The target was an OmpR/PhoB-type domain-containing protein from Streptomycetaceae.

Target sequence: MEQENAAGARPVDEQAGADWIRRHLGVVLEPQGSLTAFDGRLVIDLDTQVVTVDGREVRLHRSDVKLLRGLIELGEGVHAPDRILWKVYDASLHPHELRYPMALLRAKLGESDWIVRTEEGRYGLRPPELP

Starting minibinder: MNMSRKTLRKLIELLREAKRIGFSMEEAKKFFASLGASDDILNIVEVYFEVDDDNDEELERFLARYYGIEDDD

Backbone model:
């Protein structure tokens, strides 16, 4: 019996062990998901933040993952900077500043051109042609 | 990355000079790769040439924050 009920005294070691097991089993048993896009060509493991691009693991900073996830959740096509800022940064950046994290994410996604930027300054994800 | 703020500023200055004398992005990446530059450095090269807006101070601040480079002067 591993309970945290303070109404009855319990052996401290036994209760602590049960709590540890309960916490770790709960994490393992909770629904786990991946965010996938473009027929599985982009995959984000939502628990580990590991990103896979065309089956290849890509090392991204936490801020890169946040931006990539936001672009996926906004959907296909290109989006205005203000829309991206509110989705990803809670409008904490000036629209012009978006160019730096976008360029850095594009570089880190590899030689493929996953990030498109229009002349009007809109950004979006575009799956590059497979070789 | 274990780069000082002063070193980051010098890198950006070198990239501005490379652009001024006519290096393309690919030429600059090849040059730094030949010197053993890390992937982080090569990514910075790519960002500099892609953005290309002459706002080196803003770029430096962004990169310092992104890479956790403290102002040490």
């Amino acid at each position: 019996m591993e309970q945290e009920n303070a109404a009855g005294a319990r052996p401290v070691d036994e209760q602590a062990g049960a709590d540890w097991i309960r916490r770790h089993l709960g994490v393992v048993l909770e629904p786990q998901g991946s965010l996938t896009a473009f027929d599985g060509r982009l995959v984000i493991d939502l628990d580990t933040q590991v990103v896979t691009v065309d089956g290849r693991e890509v090392r991204l900073h936490r801020s890169d993952v946040k931006l990539l996830r936001g672009l996926i959740e906004l959907g296909e096509g290109v989006h205005a900077p203000d829309r991206i800022l509110w989705k990803v940064y809670d409008a904490s950046l000036h629209p012009h500043e978006l160019r730096y994290p976008m360029a850095l994410l594009r570089a880190k996604l590899g030689e493929s051109d996953w990030i498109v930027r229009t002349e009007e300054g809109r950004y979006g994800l575009r799956p590059p042609e497979l070789p | 990355m274990n780069m000082s703020r002063k070193t980051l500023r010098k890198l950006i200055e070198l990239l501005r000079e490379a652009k001024r004398i006519g290096f393309s992005m690919e030429e600059a990446k090849k040059f730094f790769a030949s010197l053993g530059a890390s992937d982080d450095i090569l990514n910075i090269v790519e960002v500099y040439f892609e953005v290309d807006d002459d706002n080196d101070e803003e770029l430096e601040r962004f990169l310092a924050r992104y890479y956790g480079i403290e102002d040490d002067d």

All structures and outcomes here were computed, so they reflect predicted interface quality rather than measured affinity.

## Candidate 1: Val47 to Ile

The first candidate changed Val47 to Ile, and the predicted call was reduced binding. This residue in the binder's third helix rested against target Ala103 and Leu104 either way, but binder Asn43 lost contact with target Ala107. The extra carbon may have crowded an already snug fit. The starting design remained the baseline.

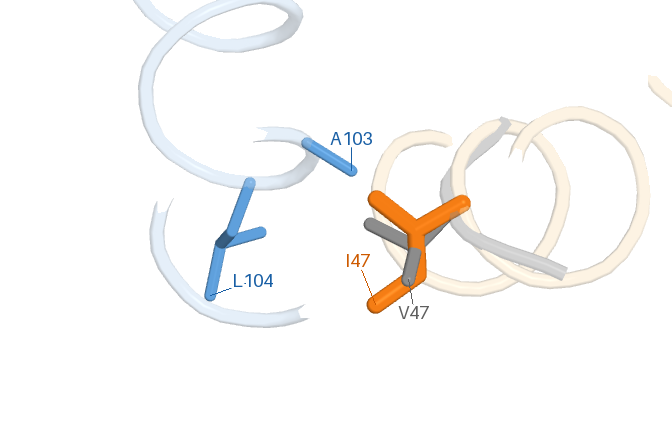
Binder Val47 to Ile, with the old side chain in gray, the new one in orange, and target Ala103 and Leu104 in blue. Each close-up shows one of several predicted models, with close polar atoms joined by dashes; the text counts only contacts that most of the models share.

## Candidate 2: Tyr66 to Phe

Predicted binding with Tyr66 changed to Phe trailed the baseline badly. From the binder's fourth helix, Tyr66 had contacted target His61, Asp64, Leu104 and Lys108, hydrogen bonding to Asp64 and Lys108 and making a backbone hydrogen bond with His61. With Phe, the complex could not be modelled reliably. Only the hydroxyl had been removed, suggesting that this site needed a hydrogen-bonding group.

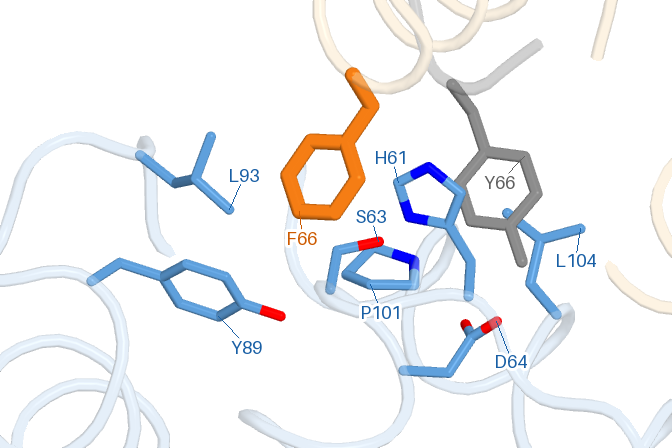
Tyr66 to Phe, with nearby target residues including His61, Asp64 and Leu104.

## Candidate 3: Asn43 to Gln

Changing Asn43 to Gln did essentially nothing to predicted binding. The longer amide, in the binder's third helix, kept the contact with target Ala107 and also reached Lys108. That added contact brought no evident benefit, and Asn stayed.

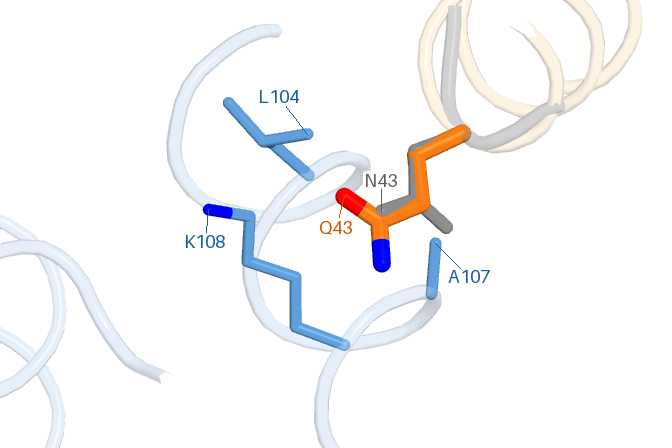
Asn43 to Gln beside target Leu104, Ala107 and Lys108.

## Candidate 4: Leu59 to Lys

Next came Leu59 to Lys, for which the prediction was much weaker binding. Both side chains lay against target Tyr100 from the binder's fourth helix, but a flexible, charged Lys probably covered the ring less well. Elsewhere, binder Glu58 lost its salt bridge to target Arg99, binder Asn43 shifted from target Ala107 to Lys108, and binder Asp53 gained a hydrogen bond to Tyr100.

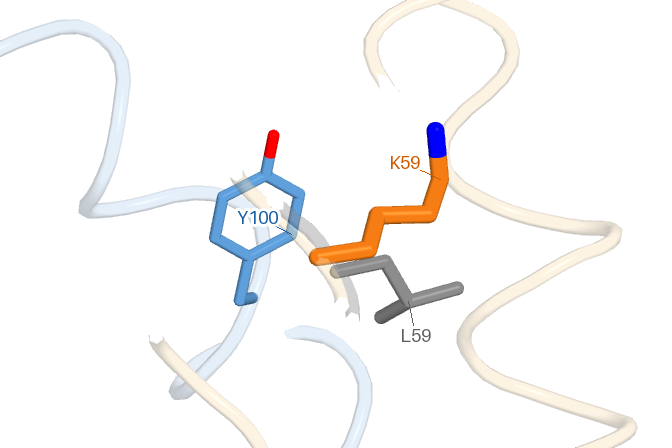
Leu59 to Lys beside target Tyr100.

## Candidate 5: Val47 to Met

The Val47 to Met candidate fell short of the baseline in predicted binding. Met kept the contacts with target Ala103 and Leu104 and extended to Tyr100. Touching more of the target did not help, and as with Ile, the likely problem was too much bulk.

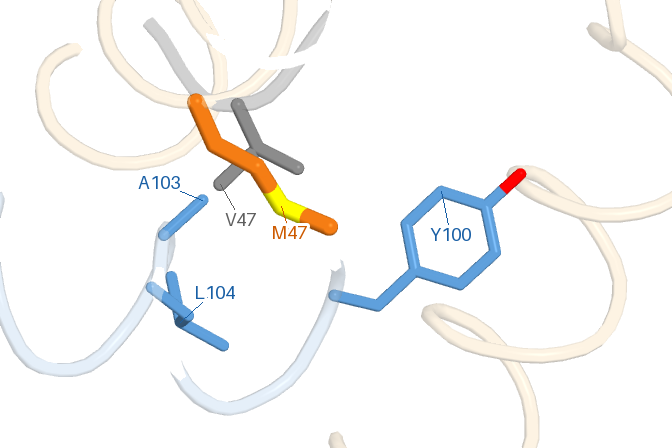
Val47 to Met with target Tyr100, Ala103 and Leu104.

## Candidate 6: Glu58 to Gly

Swapping Glu58 to Gly left predicted binding about where it was. In the binder's fourth helix, Glu58 had formed a salt bridge with target Arg99 and both touched and hydrogen bonded to Tyr100, but it also sat near the like-charged target Glu97. Gly only grazed Tyr100, while binder Asp53 picked up contact and a hydrogen bond with that residue. This substitute and the relief of repulsion may have offset the losses. Glu was retained.

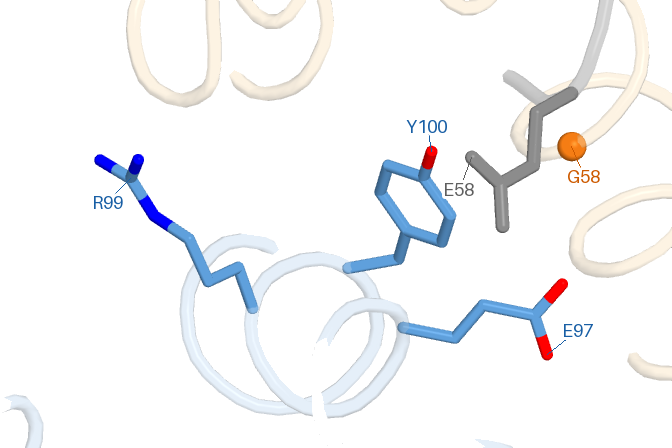
Glu58 to Gly near target Glu97, Arg99 and Tyr100.

## Candidate 7: Glu46 to Gln

For Glu46 to Gln, the predicted call was enhanced binding. Both residues leaned on target Ala107 from the binder's third helix, and the only difference in contacts was that binder Glu50 no longer touched target Ala103. That did not explain the gain, though a neutral amide may be easier than a carboxylate to shield from water against alanine. Gln46 became part of the baseline.

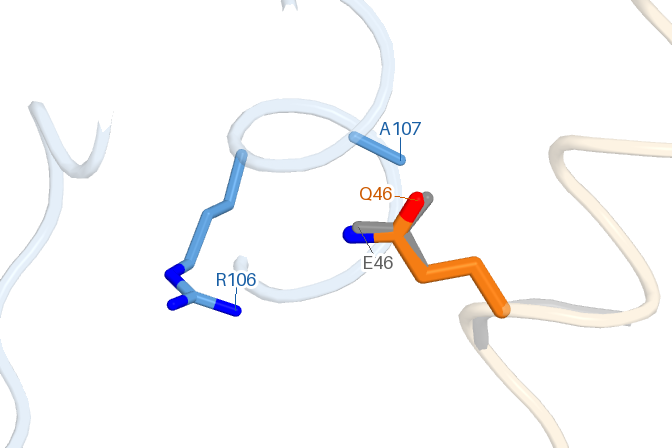
Glu46 to Gln beside target Arg106 and Ala107.

## Candidate 8: Glu50 to Arg

With Glu50 changed to Arg, predicted binding dropped far below the new baseline. Glu50, in the binder's third helix, had formed a salt bridge with target Arg106. The replacement pressed a positive charge against that same arginine, and the repulsion apparently outweighed a new salt bridge to target Asp113.

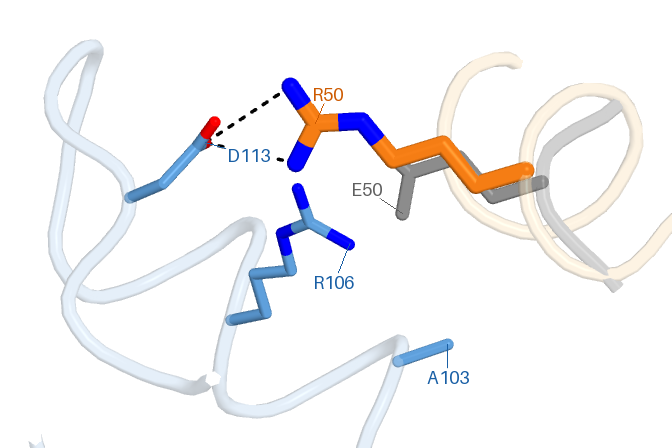
Glu50 to Arg with target Ala103, Arg106 and Asp113.

## Candidate 9: Glu50 to Asp

Shortening Glu50 to Asp made no real difference to predicted binding. Asp only brushed target Ala103 and Arg106, and the salt bridge was gone. The bridge therefore seemed dispensable, which pointed to charge repulsion as the main trouble with Arg. The baseline kept Glu.

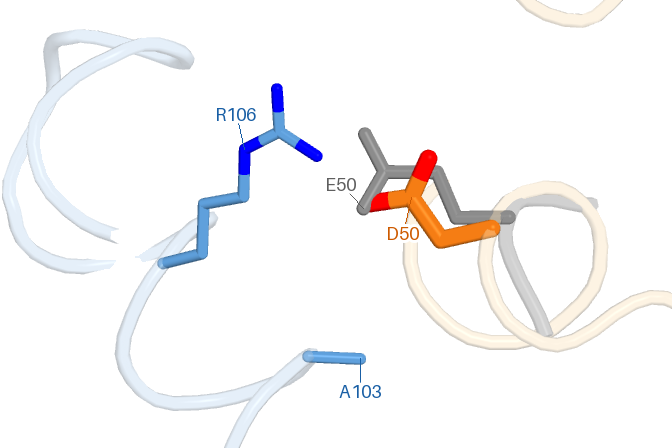
Glu50 to Asp near target Ala103 and Arg106.

## Candidate 10: Asn43 to Thr

Asn43 to Thr came back with a prediction of essentially unchanged binding. Thr touched target Lys108 instead of Ala107. Target Tyr100 gained a hydrogen bond from binder Glu58 and lost a backbone hydrogen bond with binder Asn55. Another polar residue thus seemed acceptable here, but Asn stayed.

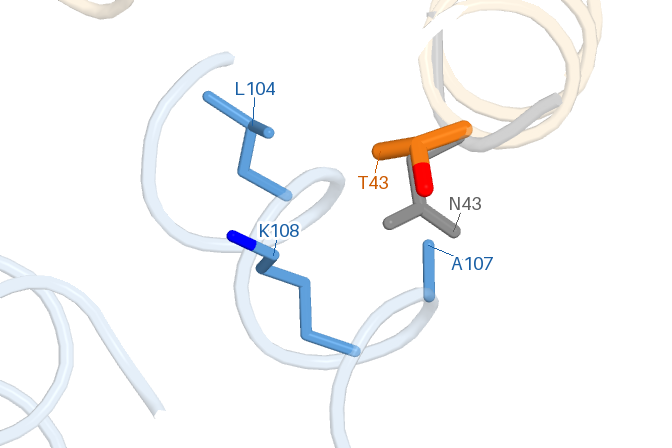
Asn43 to Thr beside target Leu104, Ala107 and Lys108.

## Candidate 11: Tyr66 to His

The Tyr66 to His candidate surpassed the baseline in predicted binding. His kept the contacts with target His61 and Leu104 and the hydrogen bond to Lys108. It gave up Asp64 and the backbone hydrogen bond with His61, but hydrogen bonded to target Ser63. Binder Asp40 also gained a salt bridge to target Arg59.

Like Tyr and unlike Phe, His offers a ring with hydrogen-bonding ability, and its smaller size may have let the binder settle more comfortably. His66 joined Gln46 in the baseline.

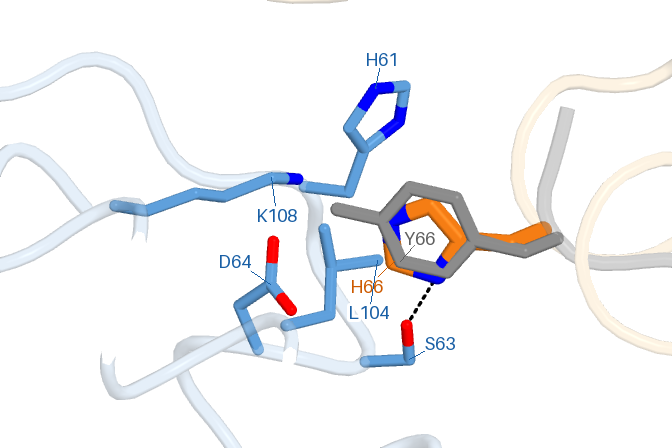
Tyr66 to His among target His61, Ser63, Asp64, Leu104 and Lys108.

## Candidate 12: Val47 to Ile

Repeating Val47 to Ile on the updated baseline reduced predicted binding. Ile again met target Ala103 and Leu104, and this time the salt bridge between binder Asp40 and target Arg59 disappeared. Losing a contact elsewhere on both backgrounds was consistent with the larger side chain nudging the helix out of place.

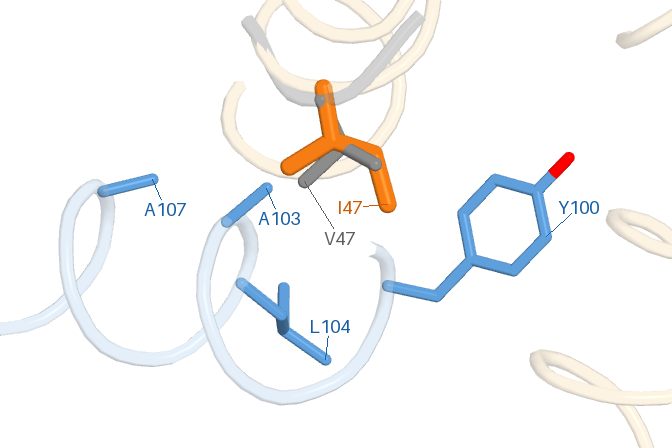
Val47 to Ile with target Tyr100, Ala103, Leu104 and Ala107.

## Candidate 13: Asn43 to His

The call on Asn43 to His was no appreciable effect on predicted binding. Like Gln, His touched both target Ala107 and Lys108. The position appeared to have room for a polar ring without rewarding it, so the change was not kept.

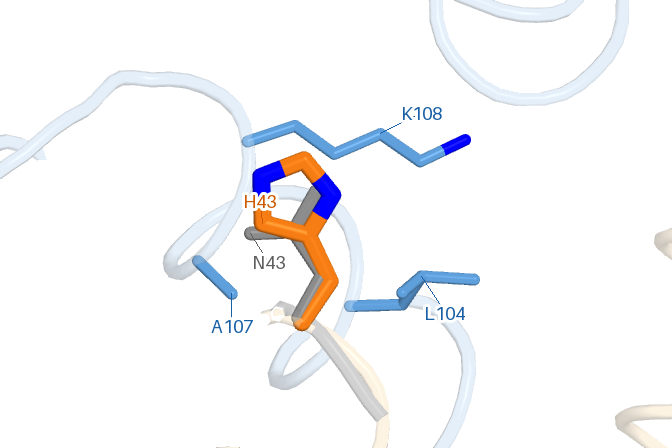
Asn43 to His beside target Leu104, Ala107 and Lys108.

## Candidate 14: Leu59 to Val

Predicted binding for Leu59 to Val lagged far behind the baseline. Val still touched target Tyr100, but binder Asn55 lost its backbone hydrogen bond with that residue, while binder Glu58 gained hydrogen bonds to target His96 and Tyr100. Since both Lys and Val fared poorly, hydrophobicity and Leu's particular reach probably both mattered. Val is also less favorable in a helix.

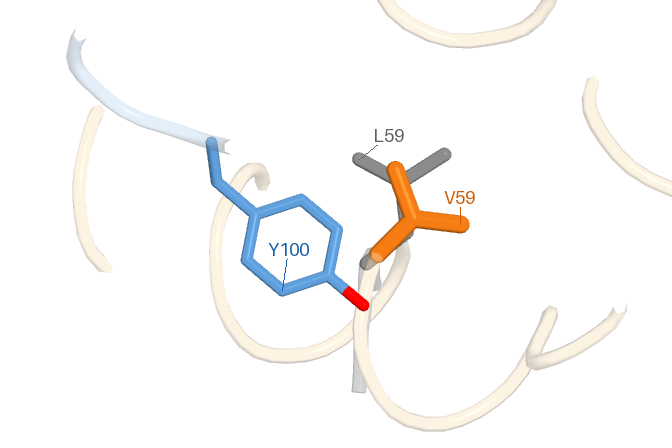
Leu59 to Val beside target Tyr100.

## Candidate 15: Asp39 to Gln

Changing Asp39 to Gln had next to no effect on predicted binding. Neither side chain at this spot in the binder's third helix made a lasting contact with the target, which probably explained the indifference. Asp remained.

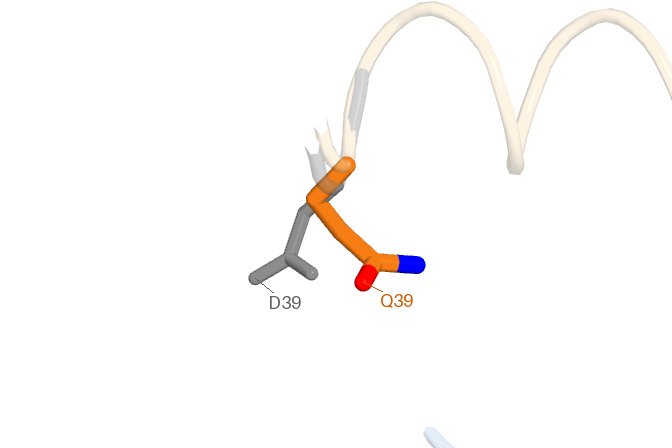
Asp39 to Gln, with no target residue close enough to be drawn.

## Candidate 16: Glu50 to Arg

Glu50 to Arg was tried again, now alongside His66, and the prediction was sharply reduced binding. Arg once more traded the salt bridge with target Arg106 for a like-charge contact and paired with target Asp113. Binder Asp53 gained contact with target Tyr100, while binder Asn55 lost its backbone hydrogen bond there. Repulsion remained the likeliest cause.

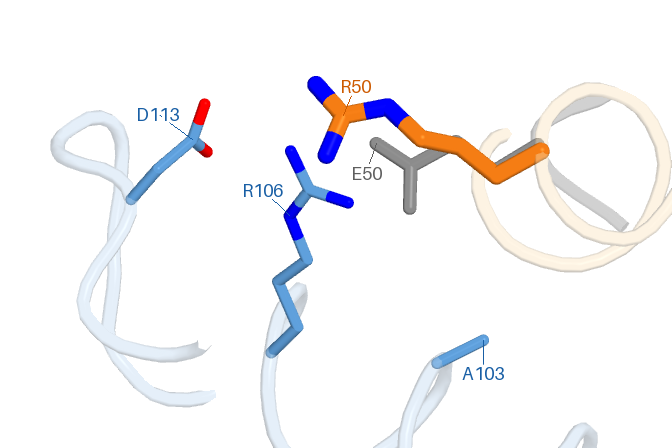
Glu50 to Arg with target Ala103, Arg106 and Asp113.

## Candidate 17: Asn43 to Leu

The Asn43 to Leu candidate fell well below the baseline in predicted binding. Leu touched target Ala107 and Lys108, just as the tolerated Gln and His had, so the contacts did not account for the drop. Every tolerated residue here was polar, and a purely hydrophobic one may have been a poor neighbor for the charged Lys108.

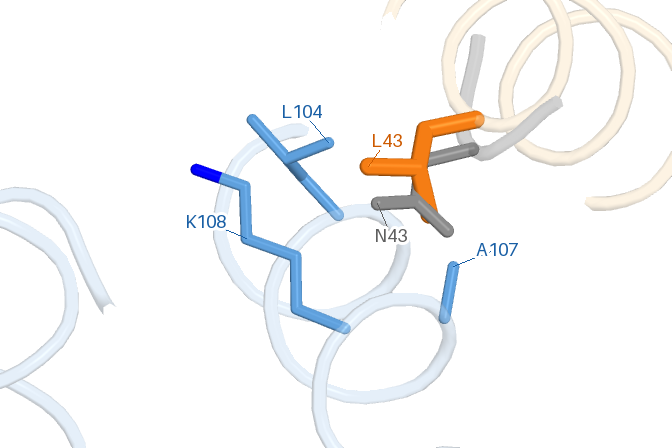
Asn43 to Leu beside target Leu104, Ala107 and Lys108.

## The resulting design and the target's preferences

The best design carried Glu46 to Gln and Tyr66 to His. Its interface was modelled with confidence, and its predicted binding was far better than that of the start.

Final minibinder: MNMSRKTLRKLIELLREAKRIGFSMEEAKKFFASLGASDDILNIVQVYFEVDDDNDEELERFLARHYGIEDDD

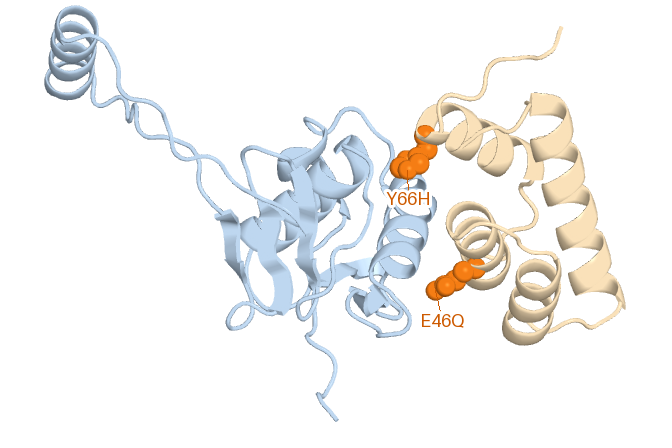
The whole final complex, with the target in pale blue, the binder in pale orange, and the side chains that differ from the start as orange spheres.

The predictions favored close-fitting hydrophobic residues along the target helix running from Arg99 to Lys108. Binder position 47 did best with a compact Val against target Ala103 and Leu104, and position 59 with Leu against target Tyr100. Binder Val51 (on target Arg99 and Tyr100) and Phe62 (on target Tyr100, Pro101 and Leu104) completed this patch, though neither was varied.

Around the patch, the predictions favored polar side chains: a hydrogen-bonding ring at binder position 66, preferably His, facing target Ser63 and Lys108, a neutral Gln at 46 against target Ala107, and any of Asn, Gln, Thr or His at 43. Binder Asp40 paired with target Arg59, Glu50 with Arg106, and Asp53 and Glu58 with Arg99, although the bridges from positions 50 and 58 could each be lost at little predicted cost.

The choices to avoid, by the same predictions, were extra bulk at binder position 47, Lys or Val at 59, Phe at 66, Leu at 43, and a positive charge at 50 facing target Arg106.